Engineer: What is the target, and where does the binder sit?

Analyst: It is a SoxS family regulatory protein from Enterobacteriaceae, possibly just one domain. The site is mostly helical and rich in arginine, with some exposed aromatic and aliphatic side chains. All structures and binding effects here are inferred by computation, not observed.

Engineer: The target sequence is MAHQDIIQTLTEWIDDHIDQPLNIDVVAKKSGYSKWYLQRMFRTVKRQTLGEYIRQRRLLMAAKELRNTQRPIFDIAMDYGYVSQQTFSRVFRREFDRTPTDYRHHA

The starting minibinder is IEELIRQIRAARRRHDRADALLGILGYGPPGAFGLSEEEEDETVAELRREEREALDEAERLEDQLAAAIAEALQ

Predicted complex (target, then binder):
């Protein structure tokens, strides 16, 4: 199986489990590859580290929920592993240059 | 060969430290390190660079190790 197909399958699994405790070690264990070999494959295919990919996907999925639902921002933050809405808002603003409230209400 | 292995392990530790700190800053309580918001942003940027560079270094050293082993077997 080509590295691209392996990484595609793995990223689909990550997306399906992004609302659970995930880190590099958990993903590597699922893949059956050593963490370091997996990182090399992942960077070749995705051109970013696995850790950054996981962090980015969590935030992106939270952003989708902000626009696709009316769920309280607090509940979304808790579901995606942030210890508080304040932490979520800080991280969200760093990456999106807008608060979660602002992002939700403005295109 | 021993020196390359030691350097690979050191680079891997740098990557793991950066990844762990990015997790703390990304999901943990605000002000965990007594940093202002701007200082956290700068620290996150630095840690992202370190995470990437440490992995690049480890991979480069792995290639050198593989070459050294292949040479020794001839």
């Amino acid at each position: 199986m080509a590295h691209q197909d392996i990484i595609q399958t793995l990223t689909e699994w990550i997306d399906d489990h992004i609302d659970q405790p995930l880190n590099i070690d958990v993903v590597a264990k699922k893949s059956g590859y050593s963490k370091w070999y997996l990182q090399r494959m992942f960077r070749t295919v995705k051109r970013q580290t696995l850790g950054e990919y996981i962090r980015q996907r969590r935030l992106l999925m939270a952003a989708k929920e902000l626009r696709n639902t009316q769920r309280p921002i607090f509940d979304i933050a808790m579901d995606y592993g942030y210890v508080s809405q304040q932490t979520f808002s800080r991280v969200f603003r760093r990456e999106f240059d807008r608060t979660p409230t602002d992002y939700r209400h403005h295109a | 060969i021993e020196e390359l292995i030691r350097q690979i392990r050191a680079a891997r530790r740098r990557h793991d430290r950066a990844d762990a700190l990015l997790g703390i800053l990304g999901y943990g309580p605000p002000g965990a390190f007594g940093l202002s918001e701007e200082e956290e942003d700068e620290t996150v940027a630095e840690l992202r660079r370190e995470e990437r560079e440490a992995l690049d270094e480890a991979e480069r050293l792995e290639d050198q190790l593989a070459a050294a082993i292949a040479e020794a077997l001839q």

Mutations are always in the binder, and each candidate is built on and compared with the best design so far. Take R12L, Y27Q and E37D. In the first helix, R12 rests on target W36, and Y27 lies against target R55, R58 and Y82, with a backbone hydrogen bond to V83. In the second, E37 touches target R90 and pairs with R93. What would you expect?

Analyst: Expect much weaker binding. No reliable pose emerges, so the three effects can't be separated. The starting design stays.

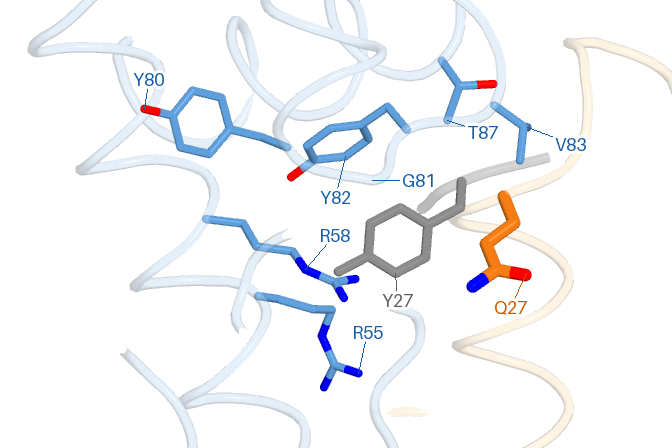
Y27Q near target R55, R58 and Y82, with the old side chain gray, the new one orange and target residues blue. These views use one predicted model apiece and draw its polar contacts as dashes; the text goes by what most predictions agree on, which may be fewer bonds.

Engineer: Are G23D and E59D likely to strengthen binding? G23, in the first helix, has no consistent contact. E59, in the second, touches target R40 and forms a salt bridge with R43.

Analyst: Yes, likely, and both carry forward. D23 adds a salt bridge to target R55, while D59 keeps the old contacts. Binder P30 also reaches target Q86, and binder E51 hydrogen-bonds to target T49. The new charge pair is a plausible cause, though it isn't isolated.

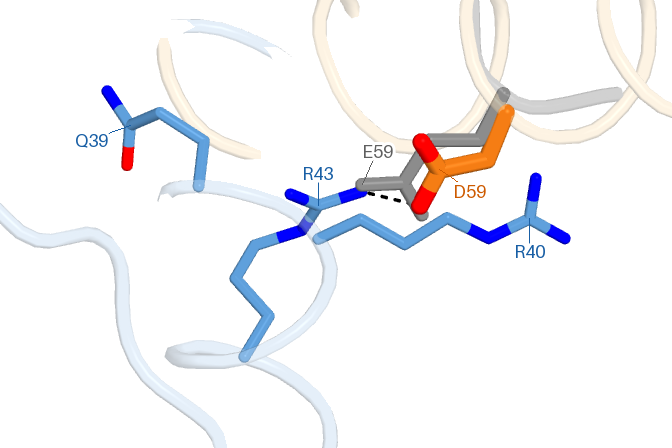
E59D beside target Q39, R40 and R43.

Engineer: Binder L55, in the second helix, nestles against target W36, Q39, R43 and T49. Is L55R a weaker or stronger partner?

Analyst: Weaker, by prediction. The arginine hydrogen-bonds to the backbone of target Q48, but loses W36 and brings positive charge close to R43. Leucine probably suits this spot because it covers the tryptophan without repelling the arginine.

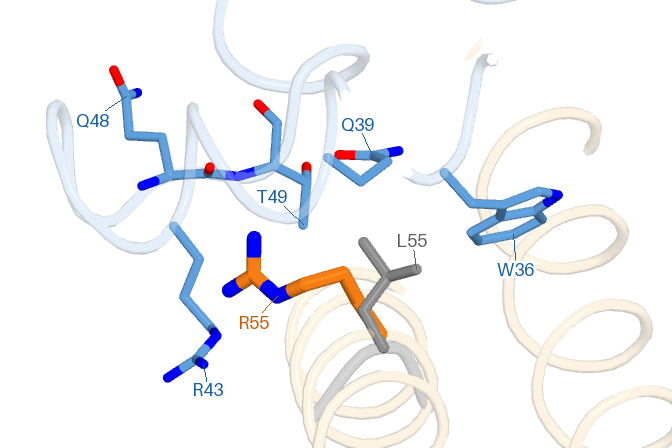
L55R among target W36, Q39, R43, Q48 and T49.

Engineer: What would you expect from D19Q with Y27I? D19, in the first helix, has a salt bridge and a backbone hydrogen bond to target R55. Y27 lies against target R55, R58 and Y82.

Analyst: Expect weaker binding. Q19 touches only target I24, and I27 retains only the backbone bond to V83. Both let go of target R55, and either loss could matter.

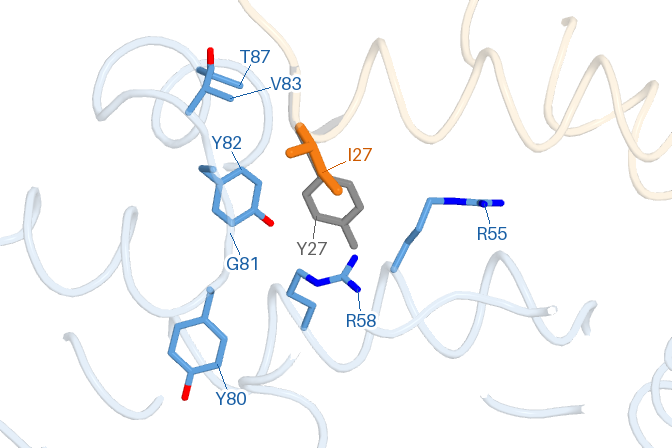
Y27I near target R55, R58, Y82 and V83.

Engineer: Are R12W, P30L and E51L likely to strengthen binding? R12 touches target W36, and loop residue P30 touches target Q86. E51, in the second helix, hydrogen-bonds to target T49 and pairs with R55, though it sits near the like-charged E52.

Analyst: No, they are predicted to weaken it greatly. The binder has no dependable placement, so there are no contacts to explain why.

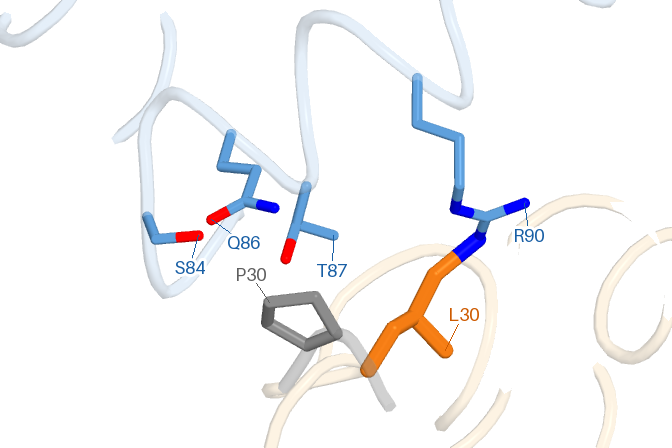
P30L near target S84, Q86, T87 and R90.

Engineer: Consider E40I, R48K and E51L, all in the second helix. Binder E40 forms salt bridges with target R90 and R94, binder R48 with target E52 and E95, and E51 with target R55. Weaker or stronger?

Analyst: Much weaker, the prediction suggests. I40 still touches target R90 and L51 touches T49, but K48 only grazes its partners. Losing all those salt bridges probably outweighs new bonds from binder Y27 to target R58 and binder R52 to target E52.

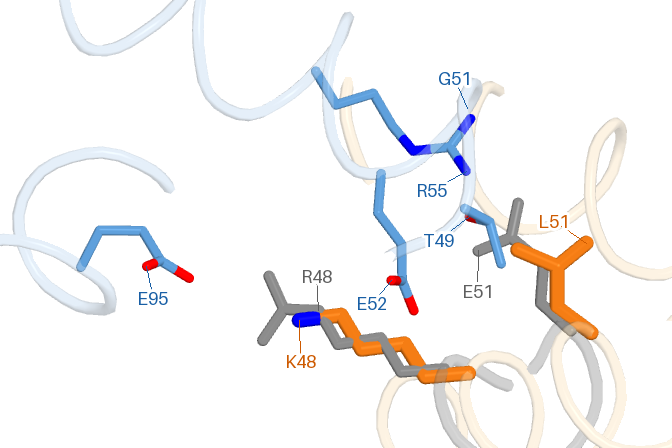
E51L and R48K near target T49, E52, R55 and E95.

Engineer: G26, in the first helix, just brushes target Y82, T87 and V91. What would you expect from G26T?

Analyst: Expect stronger binding, probably, so T26 is kept. Threonine settles against target R55, seemingly filling space that glycine leaves empty.

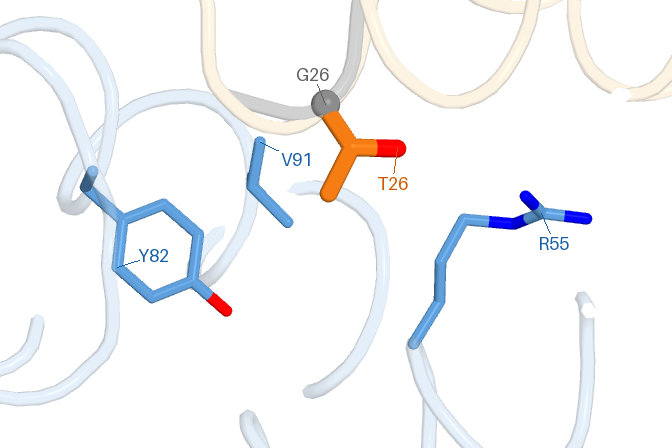
G26T beside target R55, Y82 and V91.

Engineer: Are I8V, D19N and D59S likely to strengthen binding? I8, in the first helix, has no regular target contact. D19 touches target I24 and pairs with R55, and D59 touches target R40 and pairs with R43.

Analyst: Yes, likely, and all three carry forward. V8 stays clear of the target, N19 keeps I24, and S59 touches R40 with a hydrogen bond involving the backbone. Binder R52 now lies against target R43, despite their like charges. With two salt bridges gone, the contacts don't readily explain the gain.

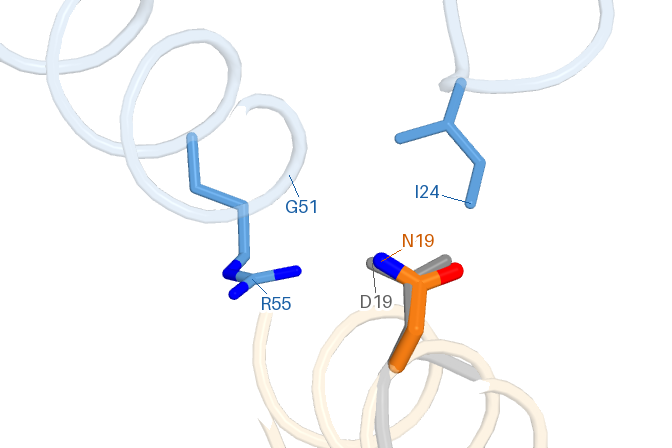
D19N near target I24, G51 and R55.

Engineer: Take D16E, N19Q and G28P. D16, in the first helix, pairs with target K35 and touches W36. N19 touches target I24, and the backbone of loop residue G28 hydrogen-bonds to target T87. A weaker or stronger partner?

Analyst: Far weaker, it is predicted, with no trustworthy pose. Proline restricts the backbone and lacks an amide hydrogen, which might upset the loop, but the other mutations could be responsible.

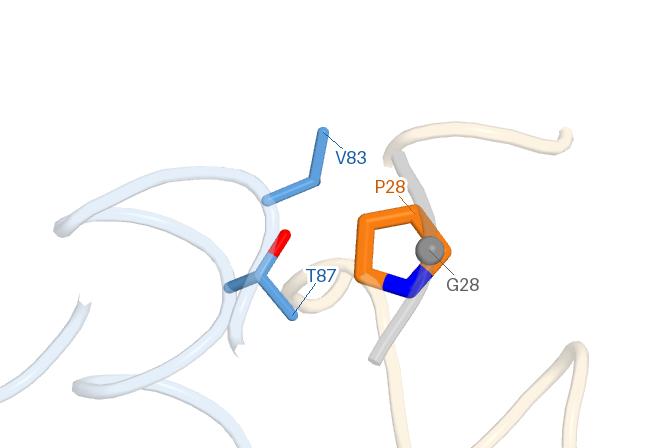
G28P near target V83 and T87, with the variant laid onto the earlier design's pose.

Engineer: What would you expect from N19F with E51I? N19 rests on target I24, while E51 bonds to target T49 and R55.

Analyst: Expect much weaker binding. F19 still meets I24, but I51 hardly reaches T49, and binder R48 loses its salt bridge to target E52. Removing the carboxylate at 51 is a plausible cause, though the bulk of F19 may contribute.

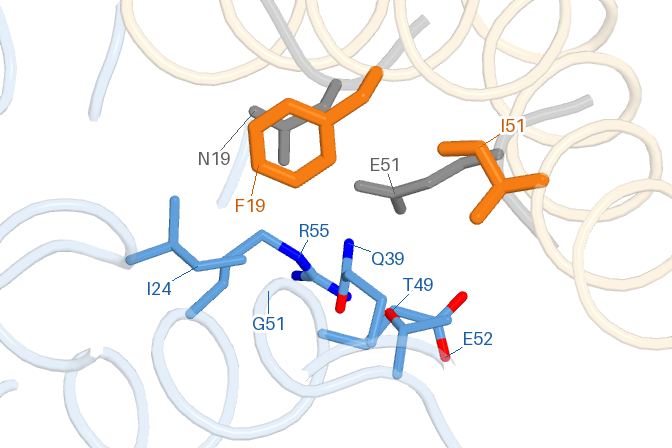
N19F and E51I near target I24, T49, E52 and R55.

Engineer: Are T26L, Y27M and D63E likely to strengthen binding? T26 touches target R55 and V91, and Y27 touches target R55, R58, G81 and Y82. D63, in the second helix, pairs with target R40.

Analyst: No, they probably weaken it. L26 and M27 both lose R55 while keeping their other partners, and E63 loses its hold on R40. Binder E37 also parts from target R93. The cost may be spread across these losses.

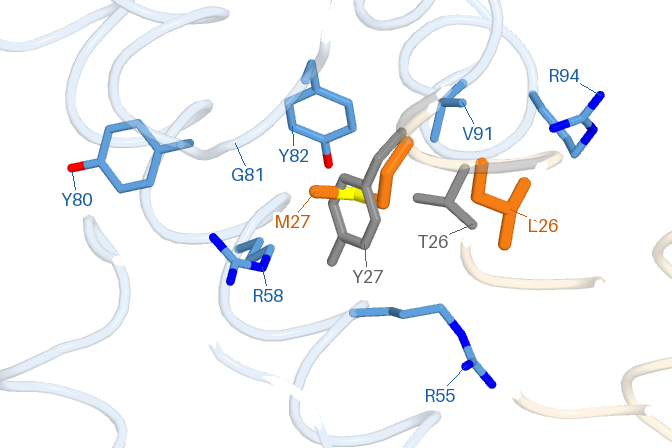
Y27M and T26L near target R55, R58, Y82 and V91.

Engineer: In the second helix, D41 forms a salt bridge with target R94, and D56 with target R43. Is D41E with D56E weaker or stronger?

Analyst: Weaker, by prediction. E41 scarcely meets R94, and E56 touches R43 without a salt bridge. The charges are unchanged, so the extra methylene probably misplaces the carboxylates.

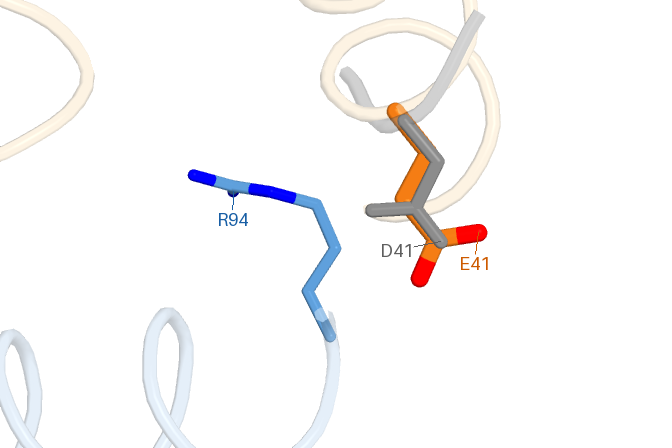
D41E beside target R94.

Engineer: What would you expect from D41N and R52Y? D41 pairs with target R94, and binder R52, also in the second helix, lies against target R43 and T49.

Analyst: Expect roughly unchanged binding, so neither is kept. N41 touches R94, but both it and binder E40 lose their salt bridges there. Y52 removes the repulsion with R43 and adds contact with target Q48 and E52. The effects may cancel.

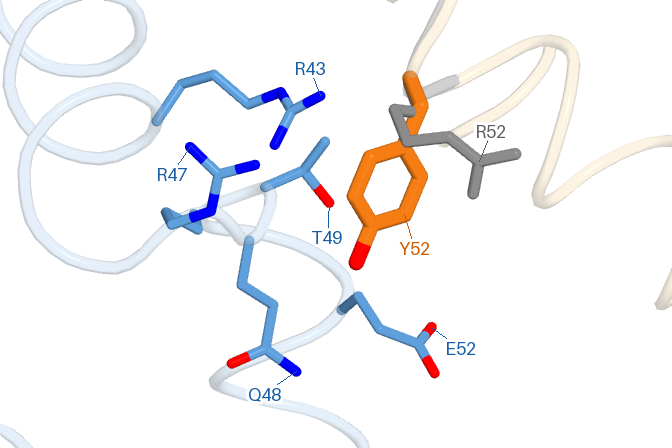
R52Y near target R43, Q48, T49 and E52.

Engineer: Are R12V and E51R likely to strengthen binding? R12 leans on target W36, and E51 bonds to target T49 and R55.

Analyst: No, they probably weaken it sharply, and no convincing pose remains. Arginine at 51 could repel target R55, and valine may be too short to cover W36, but neither idea is checked separately.

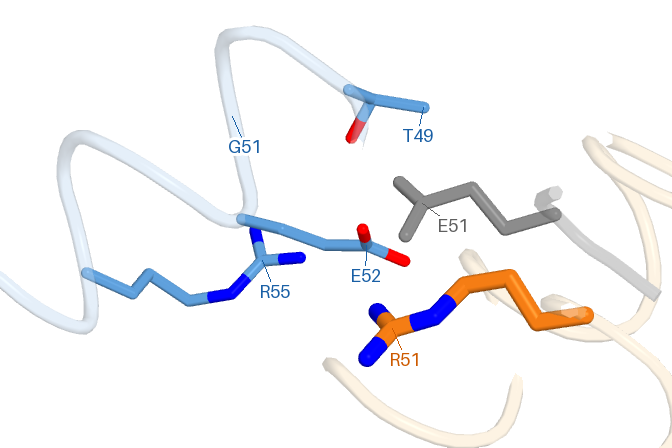
E51R near target T49, E52 and R55.

Engineer: Is Y27S alone a weaker or stronger partner? The tyrosine spans target R55, R58, G81 and Y82.

Analyst: Weaker, the prediction indicates. Serine keeps just the backbone bond to target V83, and binder T26 loses target V91. The broad ring apparently supplies packing that the backbone bond cannot replace.

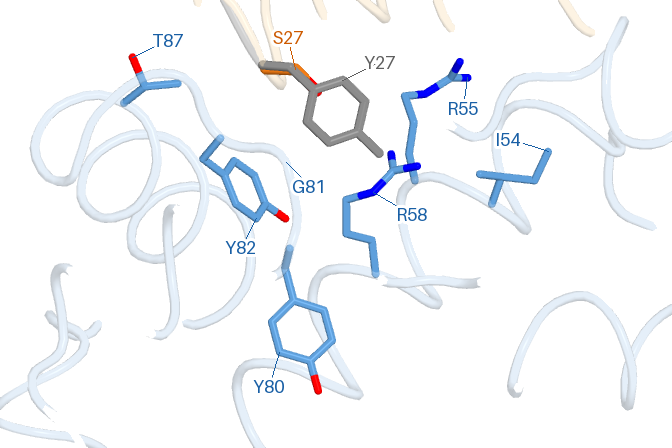
Y27S near target R55, R58, G81 and Y82.

Engineer: What would you expect from T26Y with R48K? T26 touches target R55 and V91, and binder R48 pairs with target E52 and E95.

Analyst: Expect about the same binding, so the best design so far stands. Y26 keeps both contacts and hydrogen-bonds to E95, and this time K48 keeps both salt bridges. Binder D23 loses its bridge to target R55 and E51 its hydrogen bond to T49, perhaps offsetting the gain.

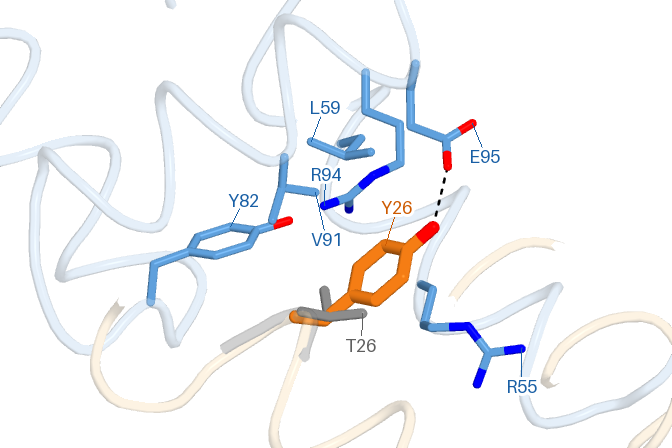
T26Y near target R55, V91 and E95.

Engineer: Is E51D likely to strengthen binding? E51 bonds to target T49 and R55 while sitting close to target E52.

Analyst: No, it is probably neutral, and it isn't adopted. D51 keeps both bonds without crowding E52, while binder N19 trades target I24 for a hydrogen bond to R55. Either acid seems to serve here.

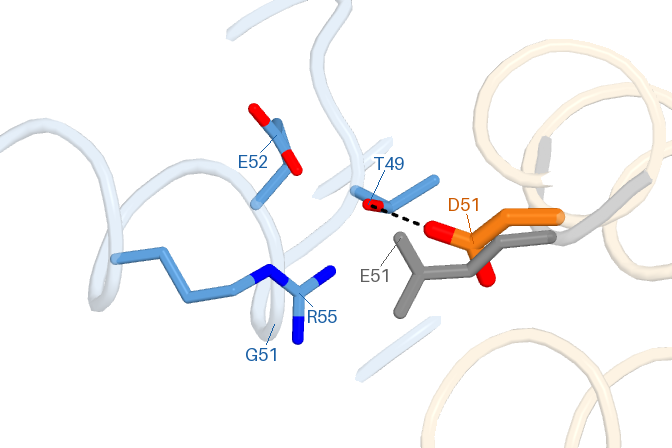
E51D beside target T49, E52 and R55.

Engineer: Which design is best overall?

Analyst: The one carrying I8V, D19N, G23D, G26T and E59S, the last by way of aspartate. It has a confidently modelled interface and is predicted to bind far better than the start.

Its sequence is IEELIRQVRAARRRHDRANALLDILTYGPPGAFGLSEEEEDETVAELRREEREALDEASRLEDQLAAAIAEALQ

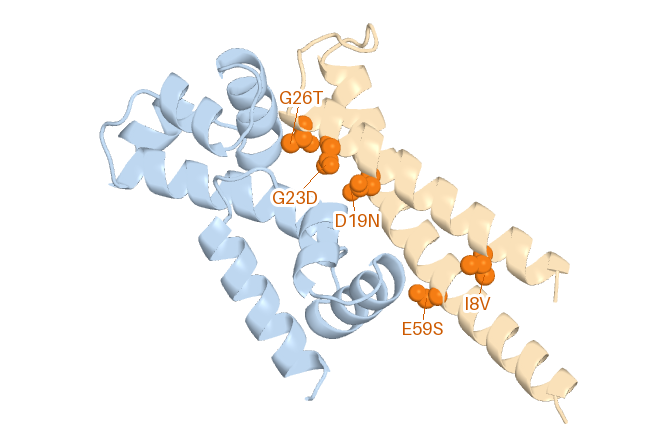
The final complex, with the target pale blue, the binder pale orange and side chains that differ from the start as orange spheres.

Engineer: So what does this target want from a binder?

Analyst: The predictions favor surrounding target R55 with acids at binder positions 23 and 51, tyrosine at 27, and a side chain such as threonine at 26. They favor leucine at binder 55 against target W36, which R12, H15 and D16 also touch. Binder E37, E40, D41, D56, E62 and D63 meet target arginines, while a basic residue at 48 meets target E52 and E95. Not every acid is needed, since N19 and S59 appear in the best design.

They argue against shrinking Y27, putting arginine at 55, or lengthening D41 and D56 together. Every candidate lacking an acid at 51, R12 or G28 is predicted to bind far worse, though always alongside other mutations, so those warnings are less certain.